A leucine on one helix of our target, a tautomerase from Bacteroidota, offers a hydrophobic side chain that all three binding loops of our starting nanobody touch. Structures and effects on binding alike are computed here, not measured.

The target: MPYIQLEVRNHYPIETKKALAKAIGKAYAEIMEADIRRITVTIRELGDGSIWRCSEDEPWPAAIMMCDIRSGRPESMREELSKALVLLCNTHLELAVNELNIEFTQHSGDEMYHQWLGRLSDDWKPGGN

The starting nanobody: QVQLVESGGGLVQAGGSLKVSCAASGRTSRFVIEAWFRQAPGKEREFVSGIIMKVVPVYADSVKGRFTISRDNTKNTVSLQMDSLKPEDTAVYYCAAVEYPMGSVTSAEAYQYWGQGTQVTVSS

The predicted pose of the binder on its target:
């Protein structure tokens, strides 16, 4: 089951976060060929001083997104999704394009319980969930 | 070269509907955002709606629920269906696109390509 964890410095109205989660779900479903109903998004509002990008000088405020997904999707799909996610966070949260880092963690399908099937999943294939 | 051409503007009564369309030609495959902006007399261009990565619509708060953006991938056309029009919607509507946006994507400064605009007038 695709899981997208966004960690941000600021706090946002509930309606803003709901609109972003809806947009992320649509982007993931369309680009990654997934059922939108299986996509979960968290938005962790860490607050000032709780997330930083390191540098040789002063650290900078930052955001990070972790995408935990099944193995099998080609690099081009993951790259296309990443571009969409950066732009969606810019649109909804006003995060600068370079403020958000995106990380993918991929696992075999059998590291995921698929509750619609009542069993551990298979790896992703075109046309699958 | 890239060319954006708007059509479908006109005069309509308040409460009415109108559809504007943007036909894109040339090297369009690299667009990451295709958007509509509008400019009323004496005001700056303001973001109305866009399609991110050819798939995800976004809307300014002032038009949400009344306007619907859509894309025809076969014709490379982006359309804006405008319902429940108000006199405040009167403006020149511009189609815009960008390959590598910098800064805020709701700012006109982020966009590389522009159409010449189509007038939409909503009478009281």
């Amino acid at each position: 089951m695709p899981y997208i964890q966004l960690e941000v410095r600021n706090h946002y109205p509930i309606e803003t976060k709901k609109a972003l989660a809806k947009a992320i779900g649509k982007a993931y479903a369309e680009i990654m060929e997934a059922d939108i109903r299986r996509i979960t998004v968290t938005i962790r509002e860490l607050g000032d001083g709780s997330i930083w990008r390191c540098s040789e000088d002063e650290p900078w405020p930052a955001a990070i997104m972790m995408c935990d997904i099944r193995s099998g999707r080609p690099e081009s799909m993951r790259e296309e999704l990443s571009k969409a996610l950066v732009l969606l966070c810019n649109t909804h949260l006003e995060l600068a394009v370079n403020e958000l880092n995106i990380e993918f963690t991929q696992h075999s399908g059998d590291e995921m319980y698929h509750q619609w099937l009542g069993r551990l999943s298979d790896d992703w294939k075109p046309g699958g969930n | 070269q890239v060319q954006l051409v708007e059509s479908g503007g006109g005069l309509v009564q308040a409460g009415g509907s109108l559809k504007v369309s943007c036909a894109a030609s040339g090297r369009t495959s690299r667009f990451v955002i295709e958007a509509w902006f509008r400019q009323a007399p004496g005001k700056e261009r303001e973001f109305v709606s866009g399609i991110i990565m050819k798939v995800v619509p976004v809307y300014a708060d002032s038009v949400k629920g009344r306007f619907t953006i859509s894309r025809d991938n076969t014709k490379n056309t982006v359309s804006l269906q405008m319902d429940s029009l108000k006199p405040e919607d009167t403006a020149v509507y511009y189609c815009a696109a960008v390959e590598y946006p910098m800064g805020s994507v709701t700012s006109a400064e982020a966009y590389q390509y522009w159409g010449q605009g189509t007038q939409v007038t909503v009478s009281s």

We number each chain sequentially, without an antibody scheme. That leucine is the target's Leu87, met by the binder's Val32 and Ile33 in CDR1 and Ile52 in CDR2. Other CDR2 residues spread across the neighboring helical surface, while CDR3 hydrogen-bonds to the target's Asn90. Mutations always belong to the binder, and each is made on the best design so far.

Is a design with Met53 to Asp, Val55 to His and Val105 to Asn expected to keep, gain or lose binding? Likely to lose it, and no reliable pose emerges. Met53 lay against the target's Glu80, Lys83 and Ala84, Val55 against Glu30, and Val105 against Asn90 and Thr91. Making all three polar may sacrifice packing, but we cannot single out a culprit.

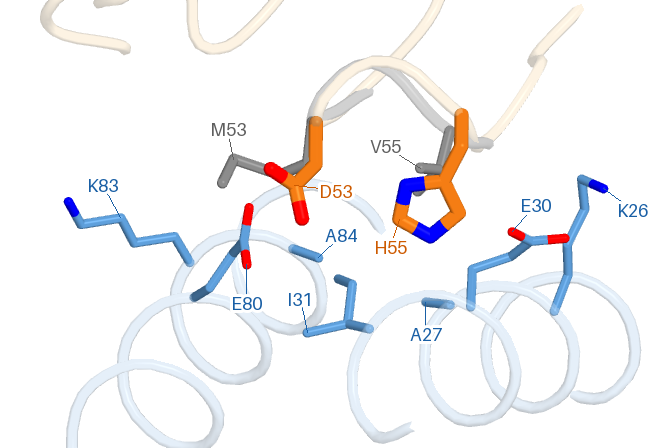
Met53 to Asp and Val55 to His, laid onto the earlier pose near Glu30, Glu80 and Lys83, with old side chains gray, new ones orange and target residues blue. Only one of the repeated predictions is pictured each time, with dashes for its possible hydrogen bonds; the text goes by what most predictions agree on, which may be fewer bonds.

Would Ile52 to Val improve our nanobody? No, a predicted setback. Ile52 rested on the target's Leu87 and Leu88, and with valine the docking becomes uncertain. One lost carbon may matter in this setting, though the contacts do not establish why.

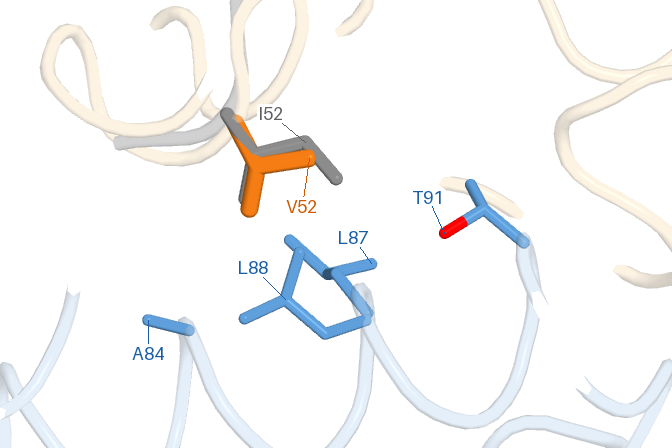
Ile52 to Val beside the target's Leu87 and Leu88.

Would Val58 to Ile hurt the binder's grip? No, predicted binding holds steady. Either side chain packs against the target's Thr91. Ile52 gains a contact with the target's Ala84, while Gly103 loses its backbone hydrogen bond to Asn90, perhaps an even trade. We keep the starting design.

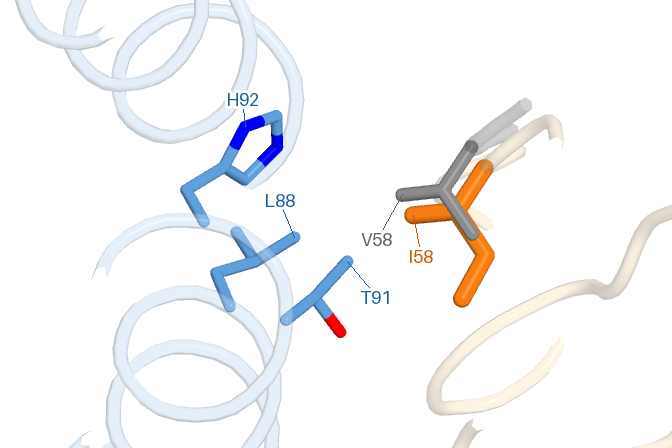
Val58 to Ile near the target's Thr91 and His92.

What should Gly103 to Tyr do to binding? Likely weaken it, with no dependable pose. This CDR3 glycine bonded to the target's Asn90 through its backbone. Glycine allows conformations that other residues resist, so the loop may need that freedom.

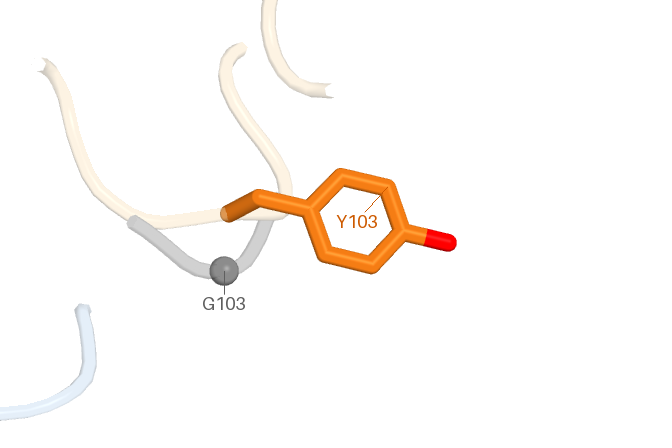
Gly103 to Tyr, with no target residue close enough to draw.

Would Pro101 to Val give us a better design? Yes, a predicted improvement. Proline only grazed the target's Leu87 and Val97, whereas valine packs against both. A branched hydrocarbon plausibly fills this nonpolar spot better. This becomes the best design so far.

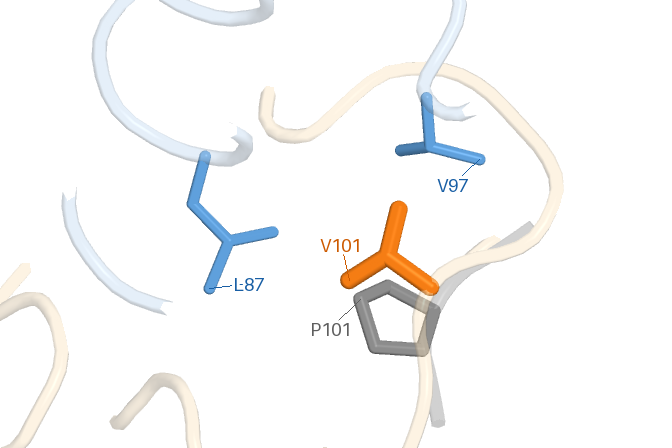
Pro101 to Val beside the target's Leu87 and Val97.

Would Val101 to Thr loosen the grip? Yes, in the prediction. Threonine has nearly valine's shape, yet it leaves the target's Leu87 and merely brushes Val97, suggesting that a hydroxyl suits this spot poorly. Gly103 also loses its bond to the target's Asn90, and new contacts from Met53 and Met102 do not compensate. Valine stays.

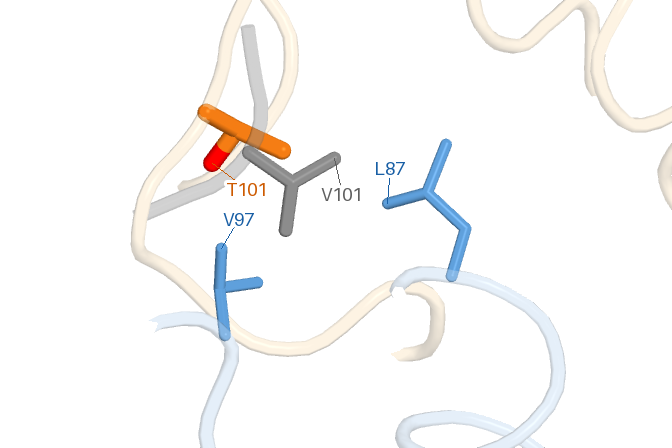
Val101 to Thr near the target's Leu87 and Val97.

Does Ile33 to Ala keep, gain or lose binding? It likely loses. Isoleucine reached the target's Leu87, while alanine, presumably too short, makes no lasting contact. Val105 shifts onto Leu87 but gives up its packing against the target's Asn90 and Thr91.

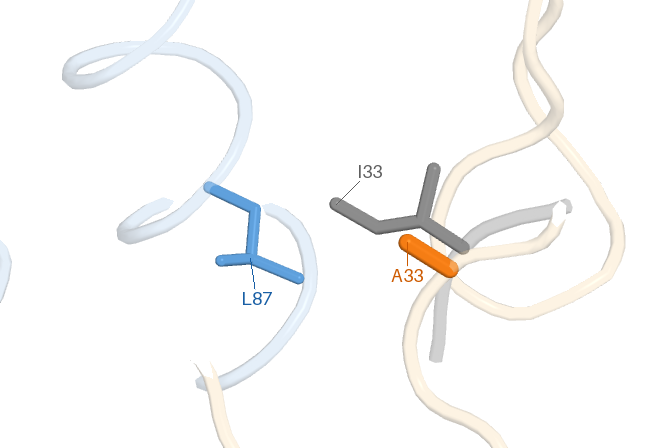
Ile33 to Ala near the target's Leu87.

Would Ile33 to Arg be an upgrade? No, a large predicted setback, without a credible pose. Arginine has length, but brings a charge to where isoleucine met the target's Leu87. Together with alanine, it suggests that both size and nonpolar character matter here.

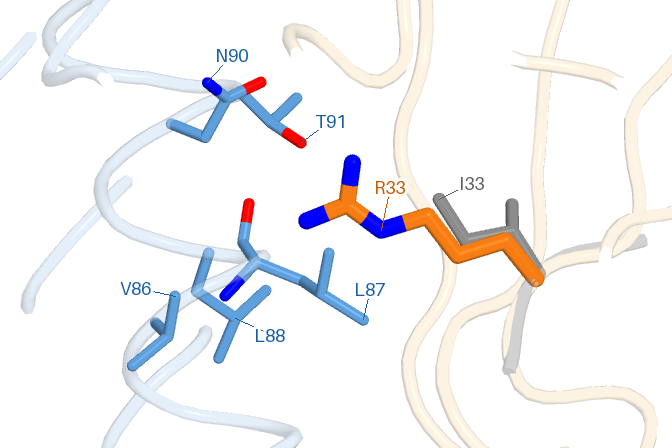
Ile33 to Arg, laid onto the earlier pose near the target's Leu87, Asn90 and Thr91.

Would Val56 to Asp weaken the hold? Yes, predicted binding falls sharply, and the nanobody finds no settled position. Valine nestled among the target's Ala23, Ala27 and Leu88. A carboxylate there would probably shed water with little in return.

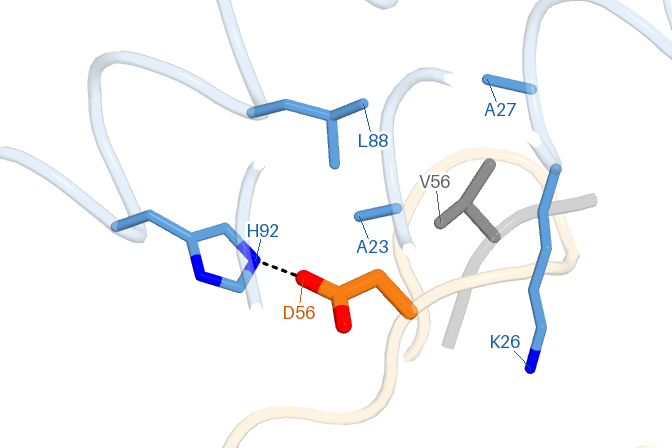
Val56 to Asp among the target's Ala23, Lys26, Ala27 and Leu88.

How should binding respond to Val32 to Ile, Met53 to Ile and Gly103 to Pro together? A large loss is likely, and the pose is unresolved. The original residues met the target at Leu87, at Lys83 and Ala84, and at Asn90, respectively. Proline restricts the backbone and lacks an amide hydrogen, making it a suspect, but the isoleucines could also contribute.

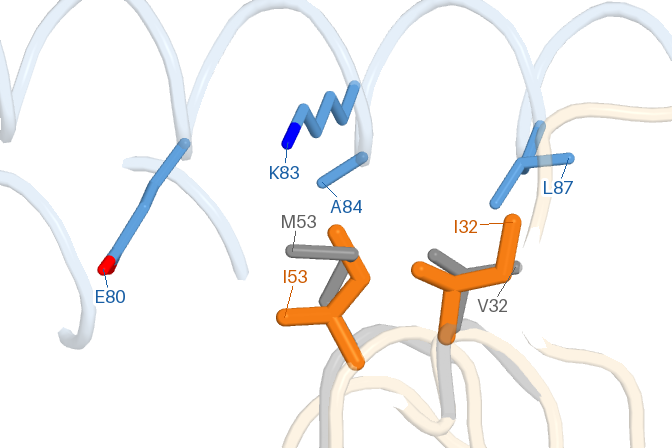
Met53 to Ile and Val32 to Ile, laid onto the earlier pose near the target's Lys83, Ala84 and Leu87.

Would Val105 to Thr advance our design? Yes, a large predicted improvement. Threonine keeps the backbone hydrogen bond to the target's Asn90 and adds side-chain hydrogen bonds to Asn90 and Thr91, while Met53 regains Glu80. The same swap hurt at position 101; the likely difference is that here the hydroxyl finds polar partners. We carry Thr105 forward.

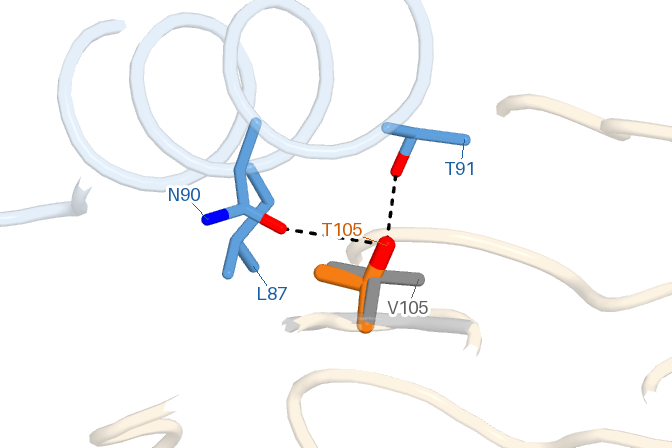
Val105 to Thr beside the target's Asn90 and Thr91.

Would Ile52 to Met, Met53 to Lys and Val55 to Tyr harm the grip? Yes, a steep predicted drop, leaving no trustworthy pose. These CDR2 residues covered the target's Leu87 and Leu88, its Glu80, Lys83 and Ala84, and its Glu30 and Ile31. New bulk or charge may spoil that fit, but their effects cannot be separated.

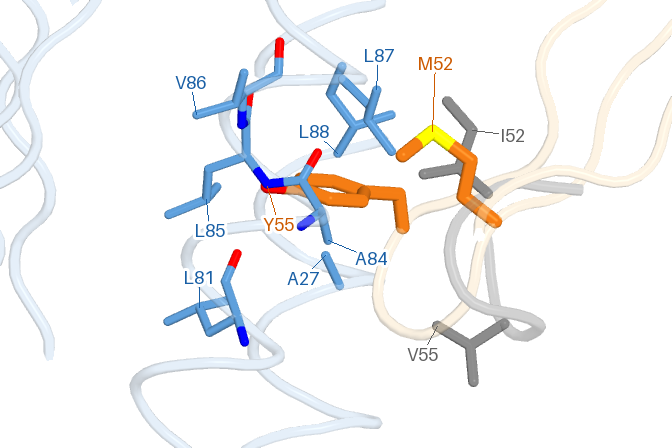
Val55 to Tyr and Ile52 to Met, laid onto the earlier pose near the target's Ala27, Ala84 and Leu88.

Is Thr105 to Leu expected to keep, gain or lose binding? To lose a great deal, with no convincing complex. Leucine cannot make threonine's side-chain hydrogen bonds to the target's Asn90 and Thr91. Valine could not either, yet it docked, so leucine's larger shape probably matters too.

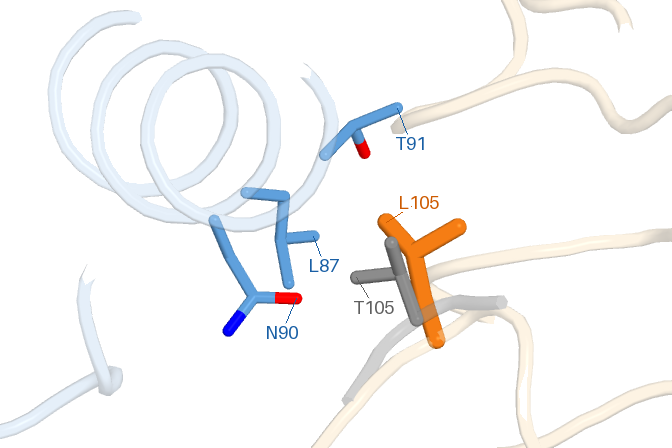
Thr105 to Leu near the target's Asn90 and Thr91.

Would Ile52 to Val, Val58 to Ile and Met102 to Glu improve matters? Yes, a predicted gain, and we adopt all three. Val52 holds the target's Leu87 and Leu88 and adds Ala84, Ile58 stays on Thr91, and the binder's Thr105 picks up Leu87. Glu102 makes no steady contact, where methionine skimmed the target's Val97. Earlier, Val52 alone hurt and Ile58 alone was neutral, so context seems to matter and no single mutation earns the credit.

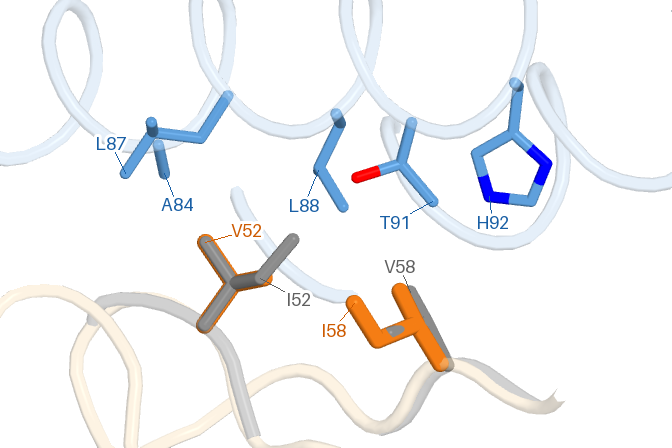
Ile52 to Val and Val58 to Ile along the target's Ala84, Leu87, Leu88 and Thr91.

Would Val32 to Thr, Ile33 to Leu and Pro57 to Thr cost us grip? Yes, binding is predicted to weaken. Both CDR1 positions now only brush the target's Leu87, and position 57 lets go of Lys26. Even leucine, an isomer of isoleucine, misses the old packing here, although its neighbors' mutations cloud the comparison.

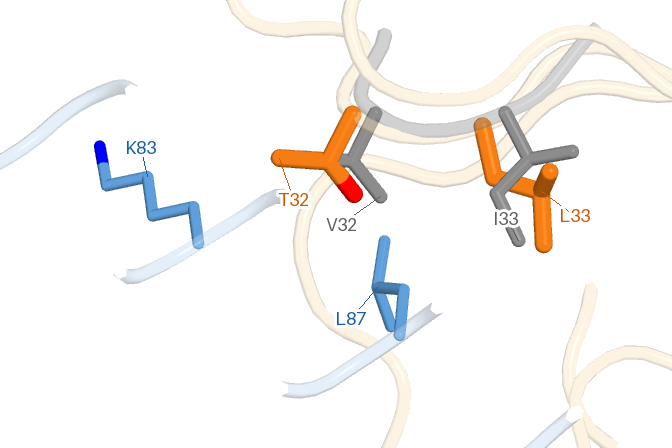
Val32 to Thr and Ile33 to Leu near the target's Lys83 and Leu87.

What is expected from Val52 to Ile, Ile58 to Val and Val101 to Pro? A large loss of binding. Position 52 leaves the target's Ala84, Pro101 scarcely reaches Leu87, and Thr105 loses Leu87, although Val58 adds His92. Thinner coverage of Leu87 is a plausible cause, consistent with valine's earlier advantage at 101, but all three reversions may contribute.

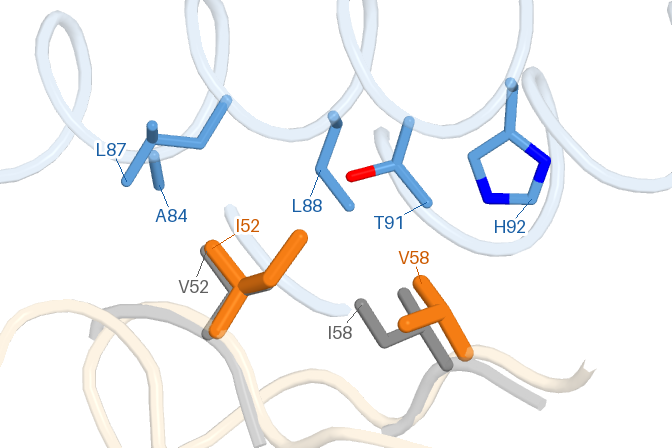
Val52 to Ile and Ile58 to Val near the target's Ala84, Leu87, Thr91 and His92.

The best design overall therefore carries Ile52 to Val, Val58 to Ile, Pro101 to Val, Met102 to Glu and Val105 to Thr. Its modelled interface is confident, and it is predicted to bind far better than the start.

Its sequence: QVQLVESGGGLVQAGGSLKVSCAASGRTSRFVIEAWFRQAPGKEREFVSGIVMKVVPIYADSVKGRFTISRDNTKNTVSLQMDSLKPEDTAVYYCAAVEYVEGSTTSAEAYQYWGQGTQVTVSS

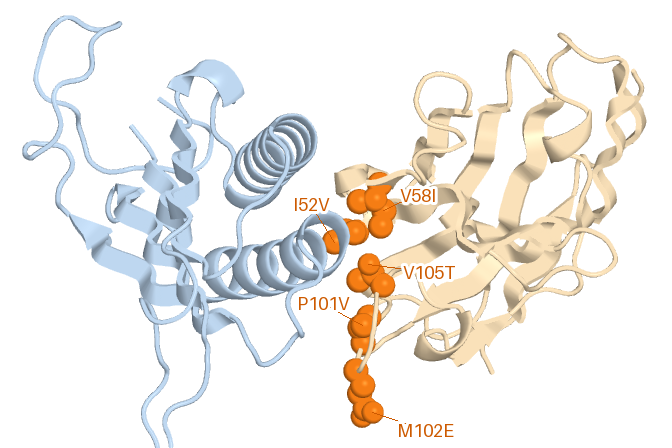
The final complex, with the target pale blue, the binder pale orange and the side chains that differ from the start as orange spheres.

So what does this target want? The predictions favor surrounding its Leu87 with branched, nonpolar side chains, here the binder's Val32, Ile33, Val52 and Val101. They favor a nonpolar residue at 56 against the target's Ala23, Ala27 and Leu88, with Met53, Val55, Pro57 and Ile58 extending the packing, though their individual value is less clear. At the target's polar Asn90 and Thr91, they favor a compact hydroxyl-bearing residue, Thr105, with glycine retained at 103. They disfavor charge at 33 or 56, a short side chain at 33, a hydroxyl at 101, and extra bulk at 103 or 105.